Comparing antibody variants against a CENP-V/GFA domain-containing protein

The target, a CENP-V/GFA domain-containing protein from Betaproteobacteria: MHQGSCHCGAVRLRLPSTPTVATKCNCSLCRRIGGPWVYFELGTVEFEGHPEHTVAYVQGDRTLSTIHCRTCGCVTHWEPLPPTPGTRHGVNLGNFDPALIASVRVRRFDGAETWTFLDE

The starting antibody Fv: VH: QVQLVQSGAEVKKPGSSVKVSCKASGYFFSSNNMNWVRQAPGQGLEYLGIIIILYGTTNYNEKFKGRVTITADKSTSTAYMELSSLRSEDTAVYYCARLFTWVSDEEGGIQVWGQGTMVTVSS VL: DVVMTQSPLSLPVTLGQPASISCRSSQSLLNDYDEQTLYWFQQRPGQSPRRLIYQASNRDSGVPDRFSGSGSGTDFTLKISRVEAEDVGVYYCMQSTEGLRTFGQGTKLEIK

Computed backbone of the complex, before any changes:
Amino acid sequence: MHQGSCHCGAVRLRLPSTPTVATKCNCSLCRRIGGPWVYFELGTVEFEGHPEHTVAYVQGDRTLSTIHCRTCGCVTHWEPLPPTPGTRHGVNLGNFDPALIASVRVRRFDGAETWTFLDE
Amino acid sequence: QVQLVQSGAEVKKPGSSVKVSCKASGYFFSSNNMNWVRQAPGQGLEYLGIIIILYGTTNYNEKFKGRVTITADKSTSTAYMELSSLRSEDTAVYYCARLFTWVSDEEGGIQVWGQGTMVTVSS
Amino acid sequence: DVVMTQSPLSLPVTLGQPASISCRSSQSLLNDYDEQTLYWFQQRPGQSPRRLIYQASNRDSGVPDRFSGSGSGTDFTLKISRVEAEDVGVYYCMQSTEGLRTFGQGTKLEIK
């Protein structure tokens, strides 16, 4: 069972499965958010409080929005723009039990410069 | 318990349309996707399309584009599939299904199929 | 469009003997997350389909361990180590790589 939430609890998430790999991106936005990200097929993560208690932030090339709790500001996930079937979205594992975070392999992604994974 | 209950059997004339409903319970309908699959008598499974209910976005098997429309009503937790310009080869059992590419260790990750709706197209 | 091809299409098996079903895809089913997006379904007579195997090799909860899946890329196999009477039905592979799903033609398993 993998349930997570923003700090105040208004936004809750349930993963459809146990992730084994997460991505830590070093780009300007991602380093402020913290991460790491796990990816799922769009329409498979269950939400409570989204979109009712969340705010979208869009910037850069406007291909995705990061979603944060209106009350406490925690980023819960990002969504593609447009939200087309067959695409994926990223869930911020920082909103889950630290034991889950410790159990996944974290790949480092250089989103700031090269757009390549830094791990072998 | 996750459950998908479909509308009853229909008999239709060629050239008409059919709209099959699929009422969901036991999970967060609005956050999920819904798939539609059909099976002609004695034949295999054929995928029709998907809706991402949260966004209302759809993708359809190219074979059925222009004839199939998939919608959802969040307030009643009900998905719909409408097939127009019916032909005799559209005679089939139509299923709604919650399909994942992963499995959760909770009920939310379990595949669920509706009971099927027989649609018969004959003159 | 991803084409899924199953063989054999008809599989008569003696009770207690092994069975093997092949599924090939027209393109690799490995996604960007190192997941094989290949799934196996069983449809018993008169019933809705039921998933047996997800991501090529993982059994769903409640699926007997006599069922196993293997393969990668474009070639996949479902094996039943000892066929039981309850295994009668049609087996389908399915891919889910592009937001659309495609089934193979089905393999009808029957007891000789």
């Amino acid at each position: 069972m993998h349930q997570g939430s923003c700090h105040c609890g208004a936004v809750r998430l349930r993963l459809p499965s146990t992730p084994t790999v997460a991505t830590k991106c070093n780009c300007s936005l991602c380093r402020r958010i913290g991460g790491p990200w796990v990816y799922f097929e769009l329409g498979t993560v269950e939400f409570e409080g989204h979109p009712e208690h969340t705010v979208a932030y869009v910037q850069g090339d406007r291909t995705l929005s990061t979603i944060h709790c209106r009350t406490c500001g925690c980023v819960t996930h990002w969504e593609p723009l447009p939200p087309t079937p067959g695409t994926r979205h990223g869930v911020n594992l920082g909103n889950f039990d630290p034991a889950l975070i410790a159990s996944v392999r974290v790949r480092r992604f250089d989103g700031a410069e090269t757009w390549t994974f830094l791990d072998e | 318990q996750v459950q998908l209950v479909q509308s009853g059997a229909e008999v239709k004339k060629p050239g008409s349309s059919v709209k099959v409903s699929c009422k969901a319970s036991g999970y967060f309908f609005s956050s999920n996707n819904m798939n539609w699959v059909r099976q002609a008598p004695g034949q295999g499974l054929e995928y029709l399309g998907i809706i991402i209910i949260l966004y209302g976005t759809t993708n359809y098997n190219e074979k059925f584009k222009g004839r199939v429309t998939i919608t959802a009503d969040k307030s009643t937790s009900t998905a719909y599939m409408e097939l127009s310009s019916l032909r005799s080869e559209d005679t089939a059992v139509y299923y709604c299904a919650r399909l994942f590419t992963w499995v959760s260790d909770e009920e939310g990750g379990i595949q669920v199929w509706g009971q099927g709706t027989m649609v018969t197209v004959s003159s | 469009d991803v084409v899924m091809t199953q063989s054999p299409l008809s599989l008569p098996v003696t009770l207690g003997q092994p069975a093997s079903i092949s599924c090939r895809s027209s393109q690799s089913l490995l996604n960007d997350y190192d997941e094989q997006t290949l799934y196996w379904f069983q449809q018993r007579p008169g019933q809705s389909p039921r998933r047996l195997i997800y991501q090529a090799s993982n059994r769903d909860s409640g699926v007997p361990d006599r069922f196993s899946g293997s393969g990668s890329g474009t070639d996949f196999t479902l094996k039943i180590s000892r066929v039981e009477a309850e295994d009668v039905g049609v087996y389908y592979c399915m891919q889910s790589t592009e937001g659309l799903r495609t089934f193979g033609q089905g393999t009808k398993l029957e007891i000789k």

The site combines target strand residues, including Y39 to E41, E46 to E48 and E79, with loops around P16, G43 and P85. It offers glutamates, exposed backbone and nonpolar proline surfaces. Antibody residues are always marked heavy or light, and unmarked residues belong to the target. Numbering is sequential along each chain.

All structures here are predicted, and the binding outcomes are computed from their interfaces rather than measured. Each trial alters the parent sequence, meaning the best design so far.

Is heavy W102Y good or bad for binding, given that this CDR-H3 tryptophan rests against S17 and F40? Neither, by prediction, so the parent sequence stays. The tyrosine lies against P16, heavy V103 takes over the S17 contact, and heavy D105 loses its hydrogen bond to M1. The smaller ring seems to trade contacts about evenly.

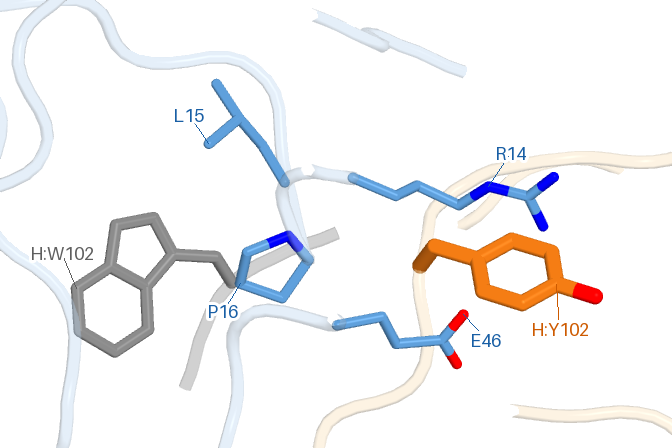
Heavy W102Y near R14, L15, P16 and E46, with the old binder overlaid on the new pose, the old side chain gray, the new one orange and target residues blue. Here and below, any dashes link polar atoms that lie close in one sampled model; the description keeps to bonds found in a majority of the models.

Heavy F28I replaces a CDR-H1 ring that lies against E46 and E48. True or false: variant and parent sequence bind about equally? False; the variant is predicted to bind better and becomes the parent sequence. Isoleucine keeps those contacts and adds a hydrogen bond from its backbone to E46. A more compact side chain may let the main chain approach the glutamate.

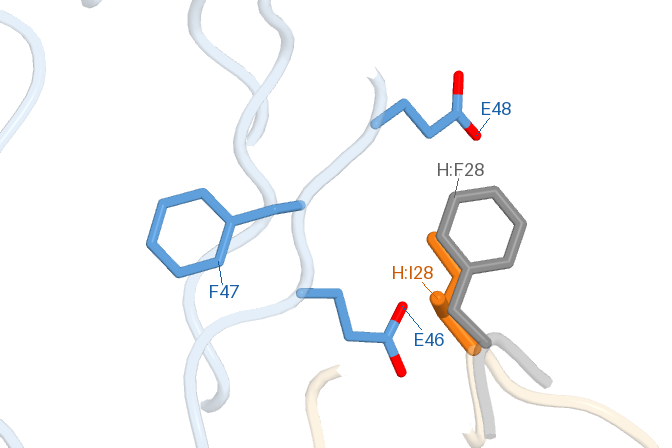
Heavy F28I beside E46, F47 and E48.

What is the verdict on heavy N32G, which removes a CDR-H1 side chain that only grazes G43, T44 and E46? Favorable: predicted binding is stronger, and the swap is carried forward. Glycine merely brushes G43, so the contacts do not explain the gain. Its small size and backbone freedom may help the loop settle.

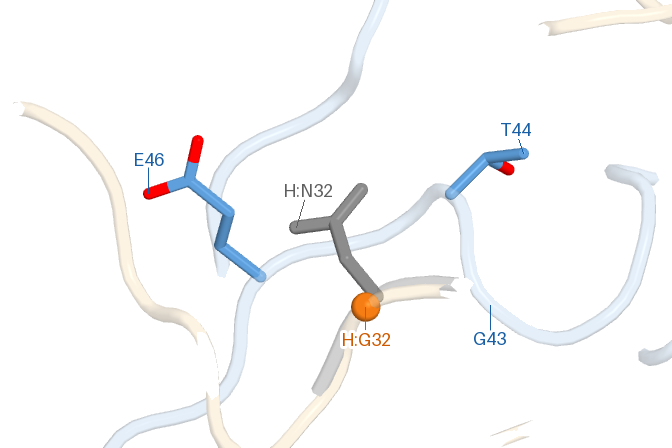
Heavy N32G with G43, T44 and E46.

Consider heavy E107D, at a CDR-H3 position in faint contact with S17. Does it raise, lower or preserve binding? It preserves modelled binding, and the parent sequence is unchanged. Aspartate skims M1 instead. Shortening a peripheral side chain while keeping its charge probably disturbs little.

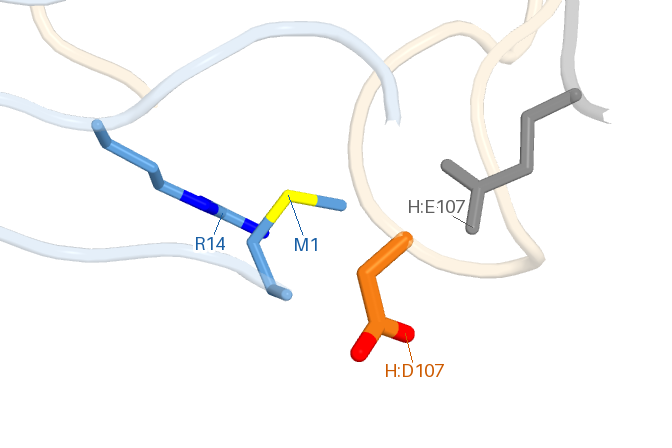
Heavy E107D near M1 and R14, with the old binder overlaid on the new pose.

In CDR-H1, heavy S31 hydrogen bonds to the backbone of V45 and F47 and nestles against F47. Does heavy S31Y sacrifice binding strength? Yes, the predicted loss is large, and the swap is dropped. Tyrosine contacts V45 and E46 and still bonds to F47, but the V45 hydrogen bond disappears, as does the backbone bond between heavy N33 and G43. A bulky ring apparently cannot replace a short hydroxyl so near the target backbone.

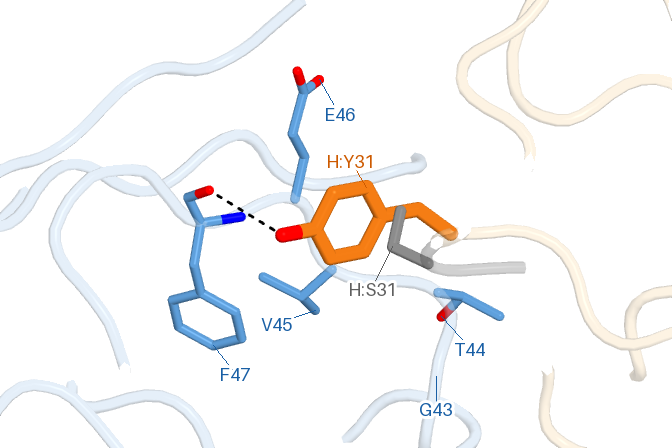
Heavy S31Y along G43 to F47, with the old binder overlaid on the new pose.

Heavy G32L + heavy G109W replaces glycines in CDR-H1 and CDR-H3 that hardly reach G43 and P16, respectively. Good or bad for binding? Bad, in the prediction, and neither swap is kept. Leucine meets T44, V45 and E46, while tryptophan covers M1, H2, L15 and P16. However, the pose shifts, heavy I28 leaves E48, and heavy T101 loses a hydrogen bond to E41. The added bulk may displace the antibody, though either swap could be responsible.

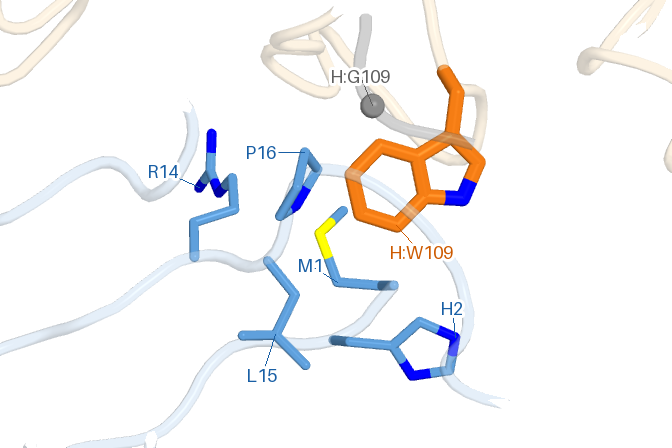
Heavy G109W among M1, H2, R14, L15 and P16, with the old binder overlaid on the new pose.

Heavy Y27H changes a CDR-H1 residue that just brushes E46. Is it true that binding stays about the same? No; computed binding is weaker, so tyrosine stays. Histidine has no consistent target contact, the pose moves, and heavy T101 loses a hydrogen bond to E41, although new contacts form elsewhere. The tyrosine may matter mainly by supporting the shape of its loop.

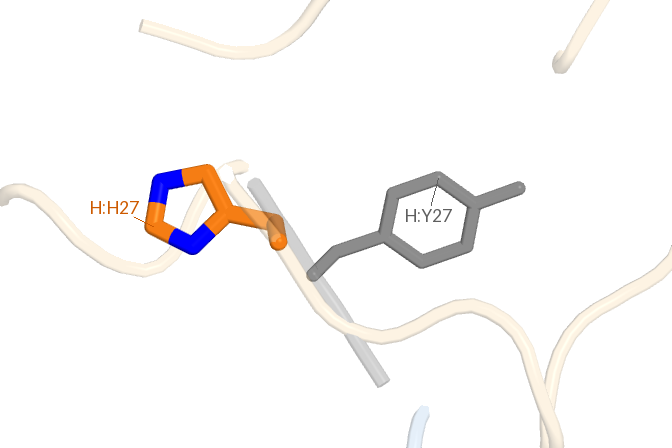
Heavy Y27H, with the old binder overlaid on the new pose and no target residue near enough to draw.

Heavy S31 bonds to the backbone of V45 and F47, while light G99 in CDR-L3 grazes P85 and G86. What is the verdict on heavy S31H + light G99Y? Unfavorable: predicted binding is far weaker, and the pair is discarded. Histidine bonds to E46 and the F47 backbone but not to V45, and the tyrosine remains marginal. The pose shifts, and heavy I28 loses its packing against E46 and E48. Crowding at heavy 31 would fit the heavy S31Y result, but this trial cannot separate the swaps.

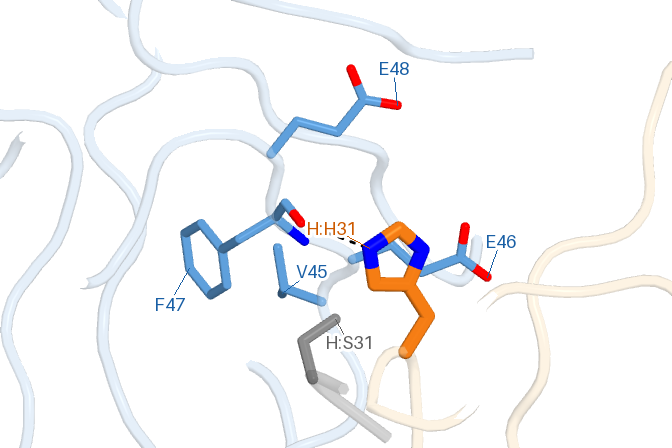
Heavy S31H beside V45, E46, F47 and E48.

Consider heavy I28K, where isoleucine lies against E46 and E48 and bonds to E46 through its backbone. Does binding rise, fall or hold? It holds in the model, and the parent sequence keeps isoleucine. Lysine retains the packing, lacks the backbone bond and forms a salt bridge with E48. The charge pair plausibly makes up for the missing bond.

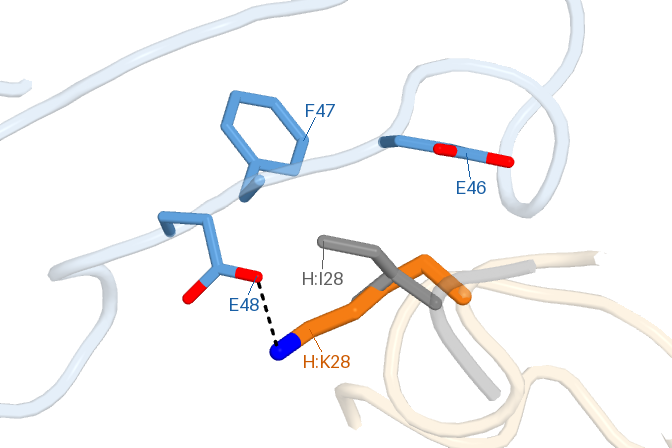
Heavy I28K with E46, F47 and E48.

Does heavy I28L, replacing that same isoleucine against E46 and E48, cost binding strength? Yes, predicted binding weakens, and the swap is set aside. Leucine touches the same glutamates but has neither the backbone bond nor a salt bridge. Together with phenylalanine and lysine, it suggests that this position benefits from a polar interaction in addition to packing.

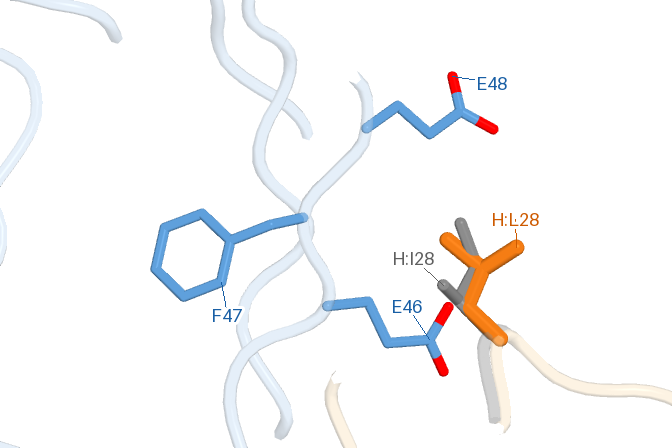
Heavy I28L next to E46, F47 and E48.

In CDR-H2, heavy I52 sits against L42, G43 and P85. Is heavy I52L good or bad for binding? Neither, as modelled, so the parent sequence stands. Leucine gives up G43 but still meets L42 and P85. This nonpolar patch appears to accept either branching pattern.

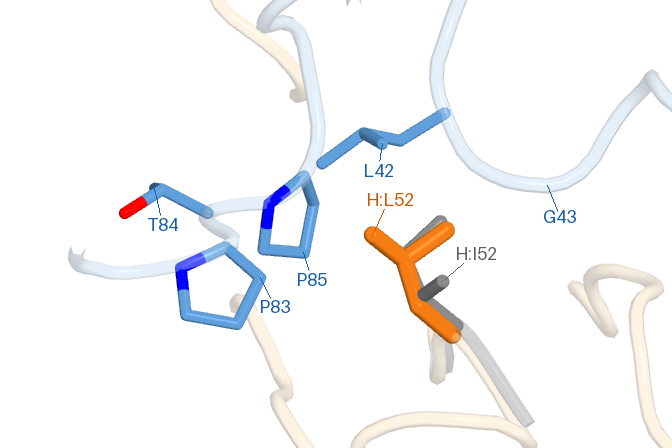
Heavy I52L among L42, G43, P83, T84 and P85.

Heavy T57I replaces a CDR-H2 threonine that touches P83 and hydrogen bonds to its backbone. True or false: binding is about equal? False; it is predicted to be far weaker, and threonine is retained. Isoleucine still touches P83 but has no hydroxyl for the bond. Heavy N33, heavy F100 and heavy T101 also lose interactions with G43, T44 and E41, respectively, so the hydroxyl may help seat the wider interface.

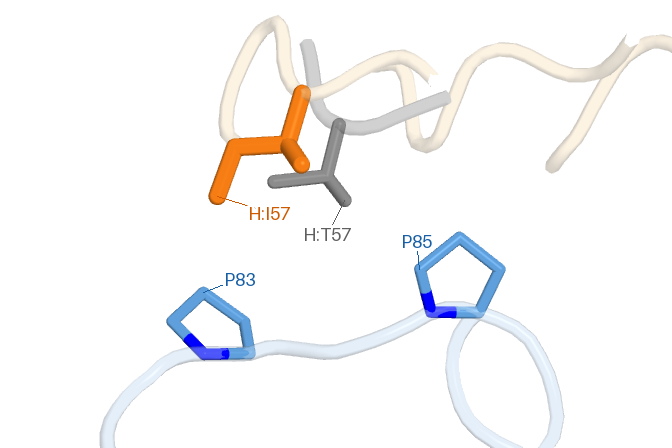
Heavy T57I beside P83 and P85.

In the parent sequence's CDR-H3, heavy W102 rests on F40 and heavy E106 has no lasting target contact. What is the verdict on heavy W102Y + heavy E106D? Favorable: modelled binding strengthens, and both swaps enter the parent sequence. Tyrosine fits against P16, F40 and T44 and hydrogen bonds to T44 and the E41 backbone. Aspartate forms a salt bridge with R14. These gains seem to outweigh a lost bond from heavy T101 to E41. Heavy W102Y alone makes little difference in an earlier parent sequence, but heavy E106D is not tested alone, so the credit belongs to the pair.

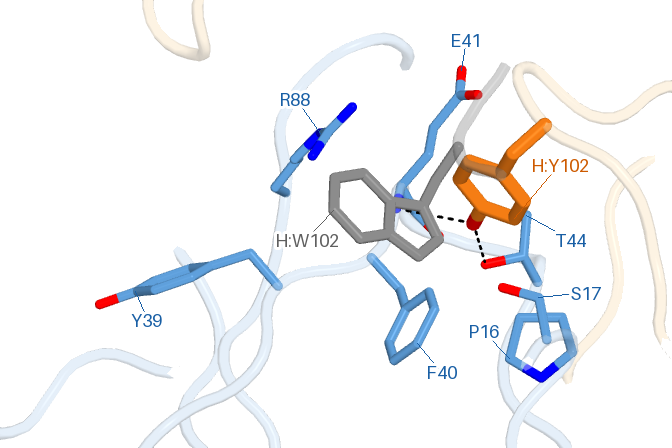
Heavy W102Y with P16, S17, Y39, F40, E41, T44 and R88.

Consider heavy T57I + heavy N59F in CDR-H2, where threonine bonds to the P83 backbone and asparagine lies against P85. Does the pair raise, lower or preserve binding? It lowers predicted binding and is not kept. Phenylalanine spreads over T84 and P85, while isoleucine again touches P83 without the hydrogen bond. That missing bond is a likely cause, given heavy T57I alone. The drop is smaller here, but the parent sequence differs, so compensation by phenylalanine is uncertain.

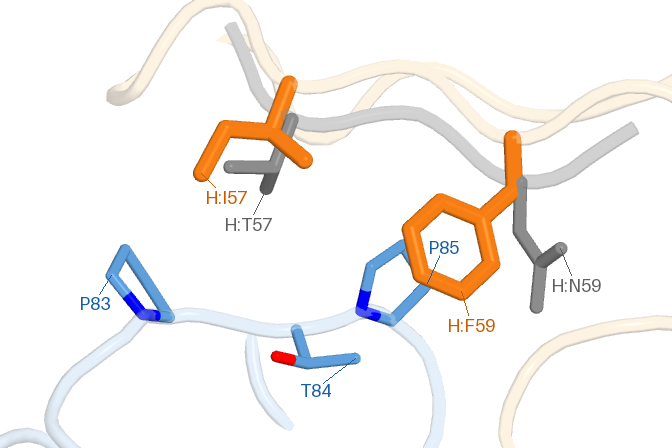
Heavy T57I + heavy N59F along P83, T84 and P85.

Heavy R98 in CDR-H3 forms a salt bridge with E46. Does heavy R98L sacrifice binding strength? Yes, computed binding falls, and arginine stays. Leucine makes no steady contact with the target. Heavy T101 regains bonding to E41, but heavy Y102 loses its P16 contact and its bond to T44. A long, positive side chain probably suits this approach to an acidic strand.

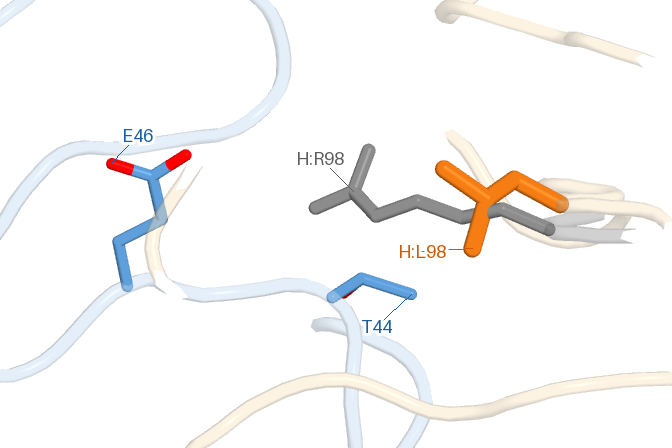
Heavy R98L near T44 and E46.

The best design overall carries heavy F28I + heavy N32G + heavy W102Y + heavy E106D. It is predicted to bind far better than the start, and its interface is modelled with confidence.

Its sequence: VH: QVQLVQSGAEVKKPGSSVKVSCKASGYIFSSGNMNWVRQAPGQGLEYLGIIIILYGTTNYNEKFKGRVTITADKSTSTAYMELSSLRSEDTAVYYCARLFTYVSDDEGGIQVWGQGTMVTVSS VL: DVVMTQSPLSLPVTLGQPASISCRSSQSLLNDYDEQTLYWFQQRPGQSPRRLIYQASNRDSGVPDRFSGSGSGTDFTLKISRVEAEDVGVYYCMQSTEGLRTFGQGTKLEIK

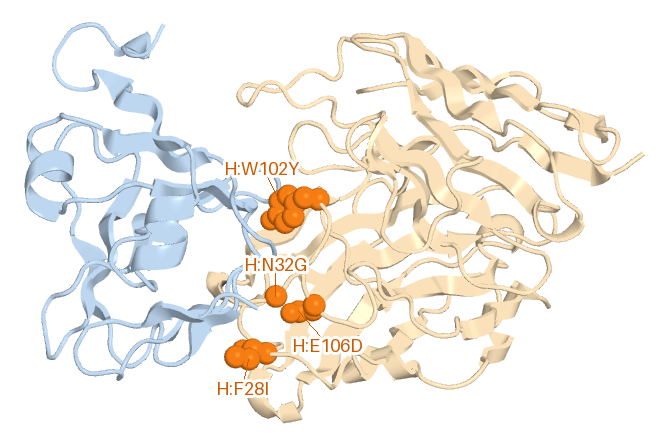
The whole final complex, with the target pale blue, the binder pale orange and side chains that differ from the start as orange spheres.

Against this target, the predictions favor small hydroxyl side chains that reach exposed backbone: serine at heavy 31 for V45 and F47, and threonine at heavy 57 for P83. They also favor arginine at heavy 98 opposite E46, glycine at heavy 32, and isoleucine or lysine at heavy 28. In CDR-H3, they prefer tyrosine at heavy 102 together with aspartate at heavy 106, which faces R14. Heavy 52 accepts isoleucine or leucine against L42 and P85. The final model also pairs heavy Y55 with E79, light E35 with R88 and light R101 with E41, though no trial tests these.

The predictions argue against bulky rings at heavy 31, leucine or phenylalanine at heavy 28, histidine at heavy 27, and enlarging heavy 32 and heavy 109 together. They also disfavor trading the hydroxyl at heavy 57 or the charge at heavy 98 for a nonpolar side chain.